Designing an antibody Fv against the hydrogenase assembly chaperone HypC

The binder covers a largely nonpolar surface of HypC from Clostridia, formed by the N-terminus, neighbouring strands and a C-terminal helix that ends in an acidic stretch.

Target sequence: MCVALPGKIVELNGNLATVDFNGNKVVADSGLVNVAIGDNVLVHAGCIIQKMDDKLANEMNELFNEIEGLSI

Starting design: VH: QVQLQESGPGLVAPSQSLSITCTVSGFSLTDRAVNWVRQPPGKGLEWLGMIKRDGEANYNSALKSRLSISKDNSKSQVFLKMNSLHTDDTARYYCARFRISRLDYWGQGTTLTVSS VL: DIVLTQSPASLSASVGETVTITCRASGNIYLQLAWYQQKQGKSPQLLVYSADNLLDGVPSRFSGSGSGTQYSLKINSLQPEDFGSYYCQHLLKYPLTFGGGTKLEIK

Structure prediction before any mutation:
């Protein structure tokens, strides 16, 4: 998926971060941005490109959930 | 095979109300949000609002007092209603399907003319 | 509300030329930008989403780029079928506004 998505860092290992996208965890390169566990970040093309404030990340995720139409 | 089709009255007098129906096929309204967009003659696109999968709607703030979007999931229909029409509301009205970060399918649009 | 400013508002170019259309946002939209093409008398059609993702079936001469507040649509080797209007739209948060459009005329 090449879509830029907000997610939360749950693990760091060197220049790699594990980012949680509402339960879907993927590894992204953290070398461009200083990040910490708990940060909301924007991931694009496998890289963390910036930090995001929590309120905006939540607003974006709400819109993404409505757009994706994933039912439980 | 995803399709959206708008239908509406064509010509309406000022101060009256508009009702346009968007009929969809190839997807379920329980899985995707649908947007309304209009385009006055010779002008650009204006976002009007969206109805979410759960039936809640969000509106363009400039038009919010006059707009209502609703749907009937079982009939695969989305409804746009607008009150207190002005000649400035003359436009082509489109419905479009939302997917992540995009409007991927559009109807052909239906023209509304507001004139005495 | 986030305002999108497209430039130029219109341009003319010859077949085979490369053109670039820009979309500037009044605030960071975090790559949440789509580009649409609208041919005369037709509905808009999606070209690019998430700033740089080309929709399957769109010719590879189209490409999107940008970040933050500045985004561009580039058309290499312009073809006769490319004339029409182009719109950007942000999809960061409500309202999901469009840019003012760019009319591309082929010389």
């Amino acid at each position: 998926m090449c879509v830029a998505l907000p997610g939360k860092i749950v693990e760091l290992n060197g220049n790699l971060a594990t980012v949680d996208f509402n339960g879907n965890k993927v590894v992204a390169d953290s070398g461009l941005v200083n990040v910490a566990i708990g940060d909301n970040v924007l991931v694009h093309a496998g890289c963390i490109i910036q930090k995001m404030d929590d309120k905006l990340a939540n607003e974006m995720n709400e819109l993404f959930n409505e757009i994706e139409g994933l039912s439980i | 095979q995803v399709q959206l089709q708008e239908s509406g009255p064509g010509l309406v007098a000022p101060s009256q109300s508009l009702s346009i129906t968007c009929t969809v096929s190839g997807f379920s309204l329980t899985d995707r949000a649908v947007n309304w967009v209009r385009q006055p003659p010779g002008k650009g696109l204006e976002w009007l609002g969206m109805i979410k999968r759960d039936g809640e709607a969000n509106y363009n703030s400039a038009l919010k007092s006059r707009l209502s979007i609703s749907k009937d999931n079982s009939k695969s229909q989305v409804f746009l209603k607008m009150n207190s029409l002005h000649t400035d509301d003359t436009a082509r009205y489109y419905c479009a399907r939302f997917r992540i970060s995009r409007l991927d399918y559009w109807g052909q649009g239906t023209t509304l003319t507001v004139s005495s | 509300d986030i305002v999108l400013t497209q430039s130029p508002a219109s341009l003319s170019a010859s077949v085979g030329e490369t053109v670039t259309i820009t979309c500037r946002a009044s605030g960071n939209i975090y790559l949440q930008l789509a580009w649409y093409q609208q041919k005369q008398g037709k509905s808009p059609q999606l070209l690019v989403y998430s700033a740089d993702n080309l929709l399957d079936g769109v010719p590879s001469r189209f490409s999107g780029s940008g970040s933050g507040t500045q985004y561009s649509l580039k058309i290499n080797s312009l073809q006769p079928e490319d004339f029409g209007s182009y719109y950007c739209q942000h999809l960061l948060k409500y309202p999901l506004t469009f840019g003012g459009g760019t009319k591309l005329e082929i010389k």

All structures and binding outcomes here come from computation, and none has been measured. Binder residues carry H: or L: for the heavy or light chain, while target residues have no prefix. Numbering is sequential along each chain. Each variant is built on the best design so far, called the baseline.

H:K52, in CDR-H2, rests against E66. Should H:K52->L be avoided?

Result: Yes, predicted binding drops, and the variant has no reliable placement on the target. Leucine probably fails to replace a positive charge beside the acidic E66.

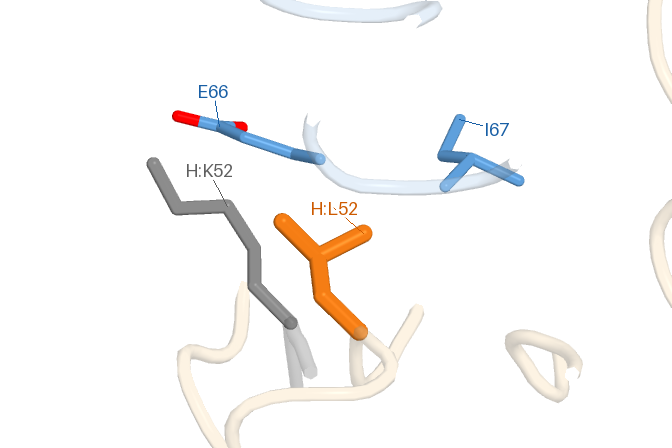
H:K52->L near E66 and I67, with the old side chain gray, the new one orange and target residues blue. Dashes in these pictures mark polar contacts in a single prediction; some don't hold up in repeat predictions, and the text doesn't count them.

H:A33, in CDR-H1, grazes E66, while L:Y30, in CDR-L1, lies across L42, Q50, M52 and L56. With a budget only for improvements, does H:A33->R with L:Y30->K qualify?

Result: It doesn't; predicted binding falls sharply, leaving the pose uncertain. Arginine may crowd its site, or lysine may suit the greasy patch poorly, but the pair cannot separate these explanations.

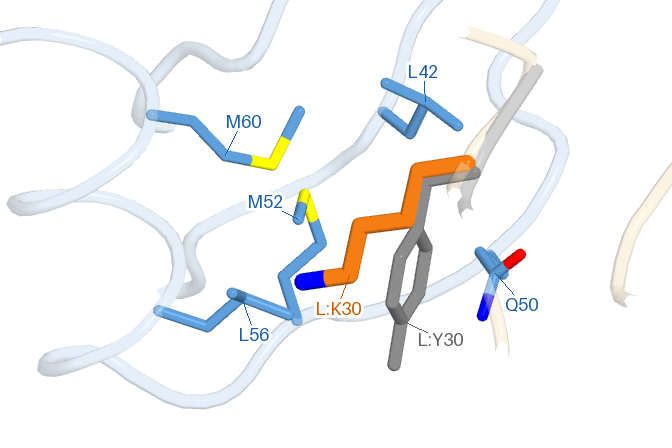
L:Y30->K, overlaid on the earlier pose, with L42, Q50, M52, L56 and M60.

L:L31, in CDR-L1, contacts A4, H44 and I49. If L:L31->Y were the only difference from the baseline, would binding remain the same?

Result: Yes, it is predicted to stay about level. Tyrosine keeps A4 and I49 and trades H44 for L42. Elsewhere, L:L96 gains L63 and L:Q32 loses F64, so the exchanges seem to cancel. Leucine stays.

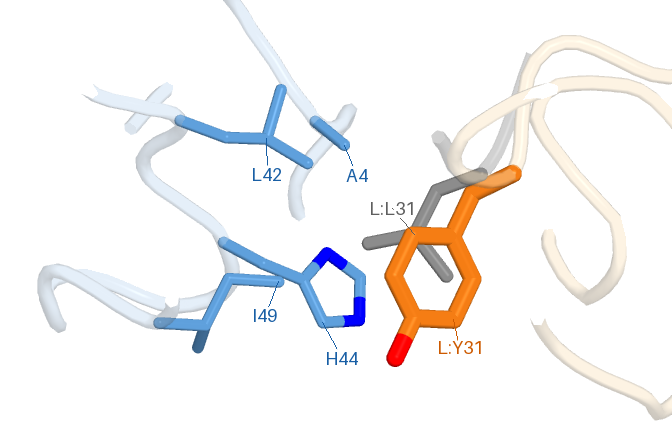
L:L31->Y with A4, L42, H44 and I49.

L:L92, in CDR-L3, sits against L56 and M60 of the helix. If we swap in L:L92->E, does the binder hold on any differently?

Result: Yes, its predicted hold is far weaker, and no dependable pose emerges. Burying a carboxylate against leucine and methionine is probably costly.

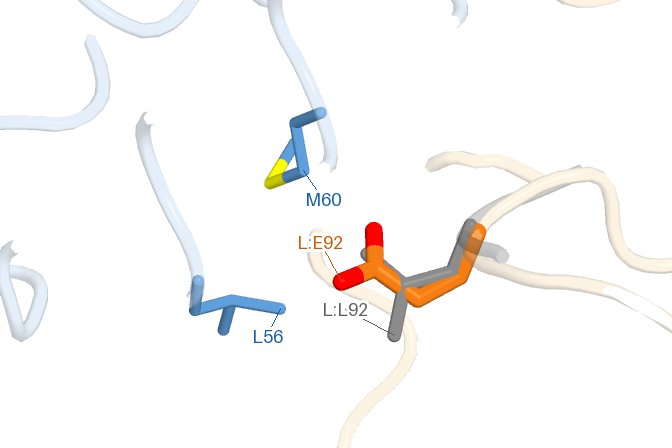
L:L92->E, overlaid on the earlier pose, with L56 and M60.

In CDR-L2, L:A51 has no lasting target contact, and L:N53 hydrogen-bonds to the C2 backbone. Is the variant with L:A51->G and L:N53->S a stronger binder?

Result: Yes, it is predicted to be stronger, and it becomes the baseline. Serine keeps the hydrogen bond and also nestles against C2, while glycine stays out of contact. L:S50 gains a hydrogen bond to the A4 backbone, and H:R53 gains I67 but loses its salt bridge to E66. The smaller residues may let the loop settle against the N-terminus, though neither can be credited alone.

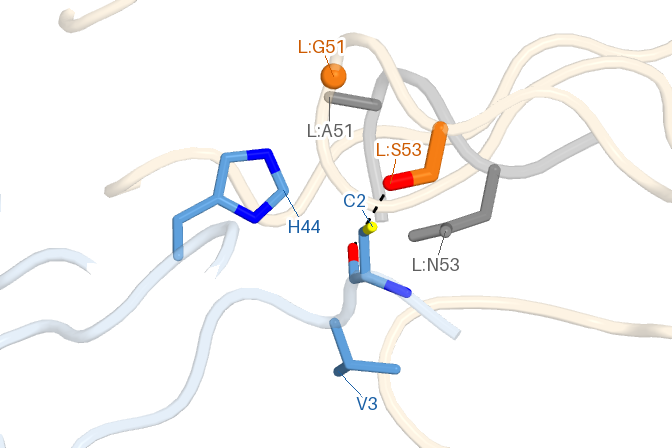
L:N53->S and L:A51->G with C2, V3 and H44.

L:Q32, in CDR-L1, hydrogen-bonds to the A4 backbone and touches M60, while L:L92 contacts L56 and M60. Hypothetically, would L:Q32->E with L:L92->V make binding worse or better?

Result: Much worse, by prediction, with no trustworthy pose. Glutamate lacks glutamine's hydrogen-bond donor and brings charge near M60, while valine has less reach than leucine. Either could be responsible.

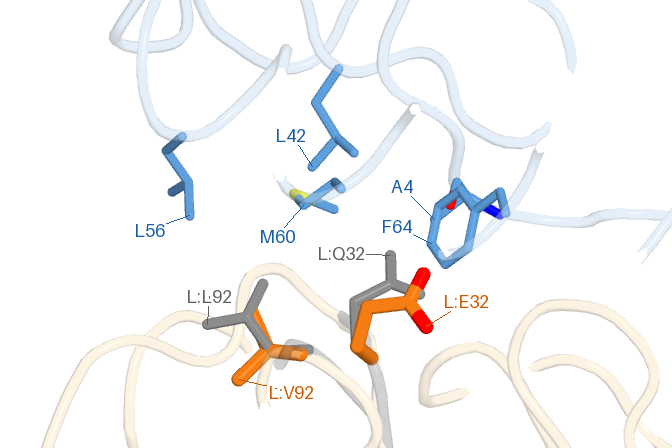
L:Q32->E and L:L92->V, overlaid on the earlier pose, with A4, L42, L56, M60 and F64.

H:D54, in CDR-H2, holds its negative charge close to that of E66. Should H:D54->S be avoided?

Result: No, it boosts predicted binding and joins the baseline. Serine only brushes E66, while H:R53 gains E68 and G69, and H:A33 forms a backbone hydrogen bond with I67. Removing the repulsion likely lets the heavy chain approach the acidic stretch.

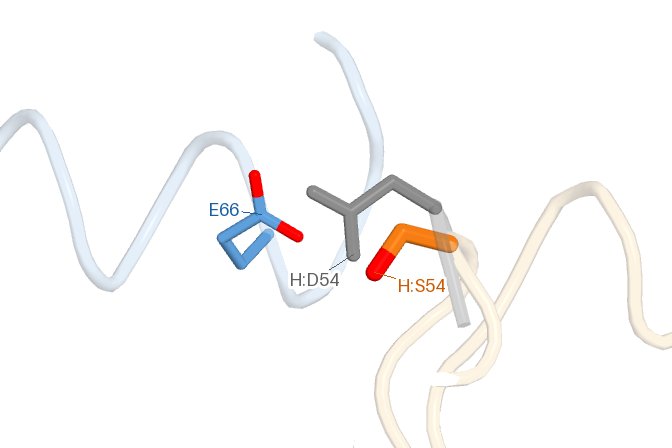
H:D54->S beside E66.

H:D104, in CDR-H3, makes no persistent contact with the target. On a budget reserved for improvements, does H:D104->N qualify?

Result: It qualifies; predicted binding rises greatly, and the change is carried forward. Asparagine also stays clear of the target. H:R53 regains its salt bridge and backbone hydrogen bond to E66, and H:R32 moves from E68 to G69, while H:A33 and H:R53 let go of I67. These shifts do not clearly explain so large a gain. Losing a negative charge may favor an acidic partner, or the loop may rearrange.

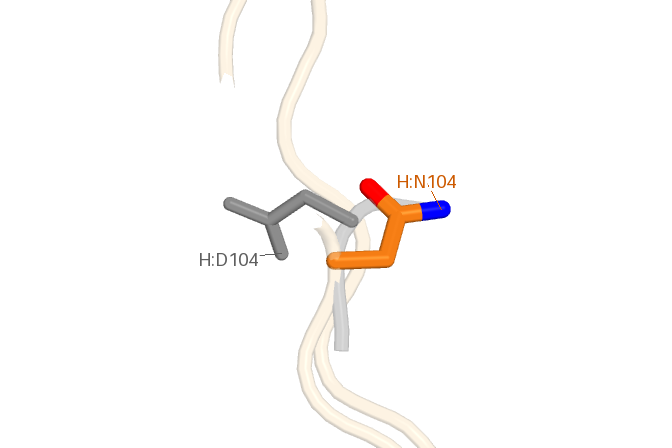
H:D104->N, with the old binder overlaid on the new pose and no target residue near enough to draw.

H:R99, in CDR-H3, lightly touches I67 and E68. If H:R99->K were the only difference, would binding remain the same?

Result: No, it is predicted to decrease, so arginine stays. Lysine forms a salt bridge and a hydrogen bond with E68, and H:D31 and H:R32 add hydrogen bonds nearby, but H:R53 loses its bond to the L70 backbone. The new contacts may draw the target's tail into a less favorable arrangement.

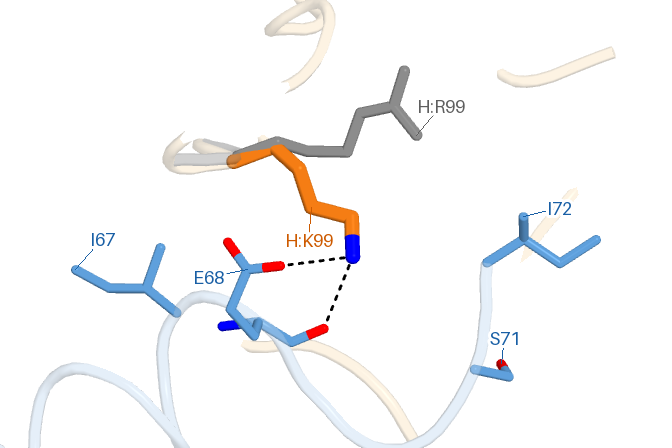
H:R99->K with I67, E68, S71 and I72.

In CDR-H3, H:I100 nestles among V3, F64, I67 and E68, with a backbone hydrogen bond to E68, while H:S101 skims V3 and E68. If we swap in H:I100->T and H:S101->T, does the binder hold on differently?

Result: Yes, it is predicted to lose hold, and the baseline stands. H:T100 keeps F64 and adds a hydrogen bond to E68 but gives up V3 and I67. H:T101 picks up V3, which L:Y49 loses. Reduced hydrophobic coverage is a plausible cause, though the changes are not tested separately.

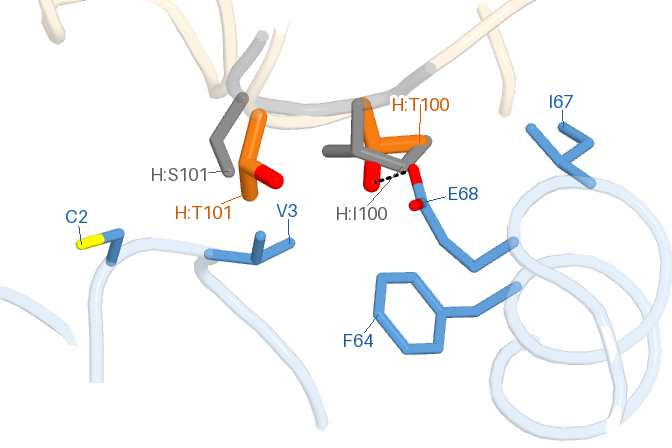
H:I100->T and H:S101->T with C2, V3, F64, I67 and E68.

L:Y30 now covers Q50, M52 and L56. Is the L:Y30->V variant a stronger binder?

Result: No, it is modelled as weaker and is set aside. Valine keeps M52 and reaches M60 but loses Q50 and L56, and the bond from H:R53 to L70 disappears. A short branched side chain probably cannot span the patch as a ring does.

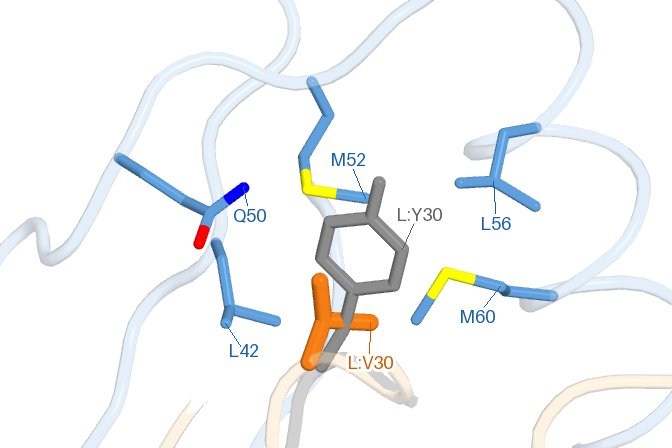
L:Y30->V with L42, Q50, M52, L56 and M60.

H:I100 contacts V3, F64, I67 and E68, while L:S53 now only grazes C2 and H44. Would H:I100->K with L:S53->A make binding worse or better?

Result: Worse, in the model, so neither is kept. Lysine retains F64, I67 and the backbone bond to E68 but loses V3, and alanine just brushes C2. H:R53 releases G69 and L70. A charge may fit poorly in this hydrophobic site, though the lost serine hydroxyl could also matter.

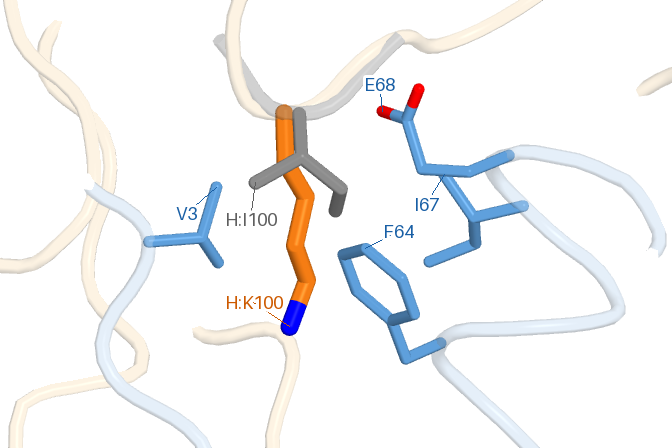
H:I100->K with V3, F64, I67 and E68.

L:S53 sits at the edge of the interface, in faint contact with C2 and H44. Should L:S53->L be avoided?

Result: Yes, predicted binding drops, and serine remains. Leucine leans on H44, but L:Y49 loses C2, and the hydrogen bond to L70 passes from H:R53 to H:R32. The added bulk may disturb the fit around the N-terminus.

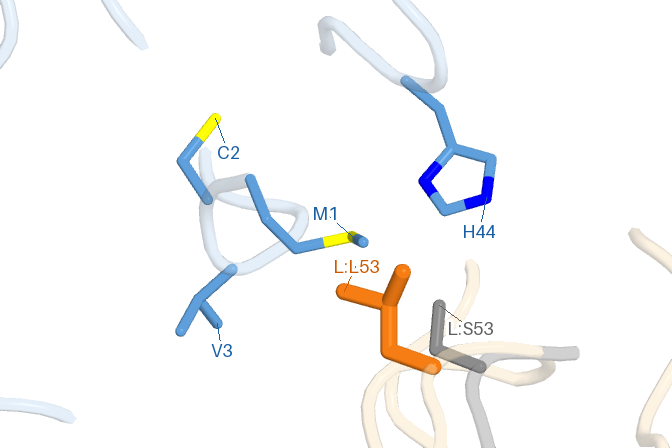
L:S53->L with M1, C2, V3 and H44.

L:Y30 lies over Q50, M52 and L56. If only improvements are worth the budget, does L:Y30->H qualify?

Result: It doesn't; predicted binding is essentially flat, and tyrosine stays. Histidine keeps M52 and L56 and hydrogen-bonds to Q50. Given the loss with valine, a flat ring seems to be what this patch favors.

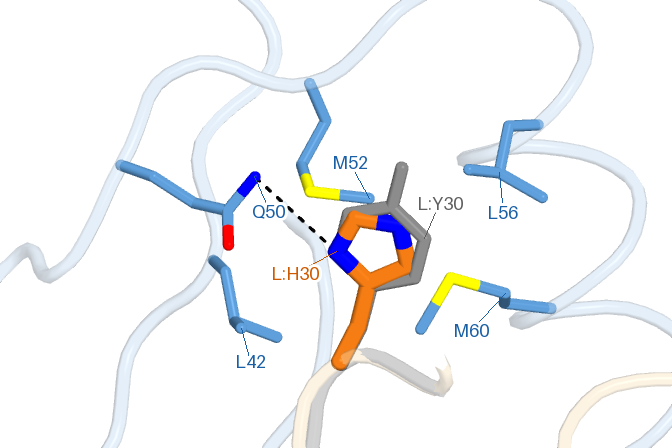
L:Y30->H with L42, Q50, M52, L56 and M60.

H:I100 bridges V3 at the N-terminus and F64, I67 and E68 on the helix. If H:I100->Q were the only difference, would binding remain the same?

Result: No, it is expected to decrease. Glutamine makes only glancing contact with I67 and E68, and H:R53 loses G69 and L70. A new salt bridge from H:R99 to E68 does not compensate. This single change supports the inference from the threonine and lysine variants that the site prefers a hydrophobic side chain.

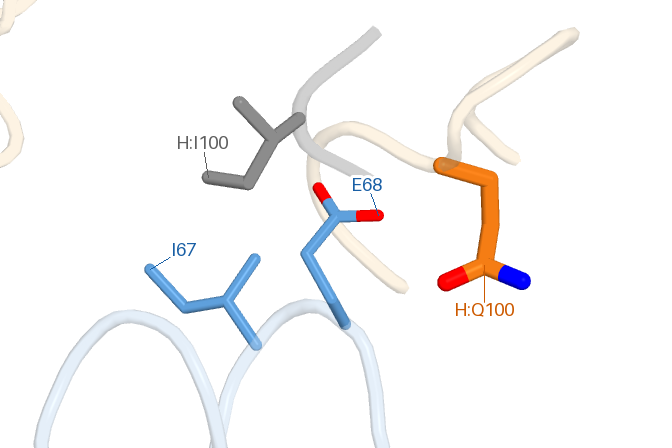
H:I100->Q, with the old binder overlaid on the new pose, beside I67 and E68.

The best design overall carries L:A51->G, L:N53->S, H:D54->S and H:D104->N. It is predicted to bind far better than the start, with a confidently modelled interface.

Final design: VH: QVQLQESGPGLVAPSQSLSITCTVSGFSLTDRAVNWVRQPPGKGLEWLGMIKRSGEANYNSALKSRLSISKDNSKSQVFLKMNSLHTDDTARYYCARFRISRLNYWGQGTTLTVSS VL: DIVLTQSPASLSASVGETVTITCRASGNIYLQLAWYQQKQGKSPQLLVYSGDSLLDGVPSRFSGSGSGTQYSLKINSLQPEDFGSYYCQHLLKYPLTFGGGTKLEIK

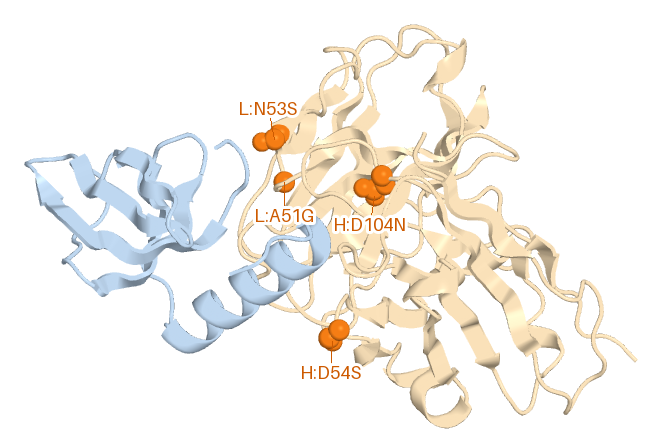
The whole final complex, with the target pale blue, the binder pale orange and side chains that differ from the start as orange spheres.

The predictions favor hydrophobic coverage of the helix and its neighbours: isoleucine at H:100 against V3, F64 and I67, leucine at L:92 against M60, and a ring at L:30 over M52 and L56. L:Y94 and L:L96 cover L63, and L:31 accepts leucine or tyrosine. At the N-terminus, the favored design has L:Q32 and L:S50 hydrogen-bonding to the A4 backbone, L:D52 bonding to H44, and small residues at L:51 and L:53.

Around the acidic stretch, the predictions favor positive charge at H:K52 and H:R53, arginine over lysine at H:99, and neutral polar residues in place of aspartate at H:54 and H:104. They disfavor polar or charged replacements at H:100, acid at L:92, valine at L:30 and leucine at L:53. An extra salt bridge is no guarantee of progress, since every variant that gains one to E68 is predicted to bind worse.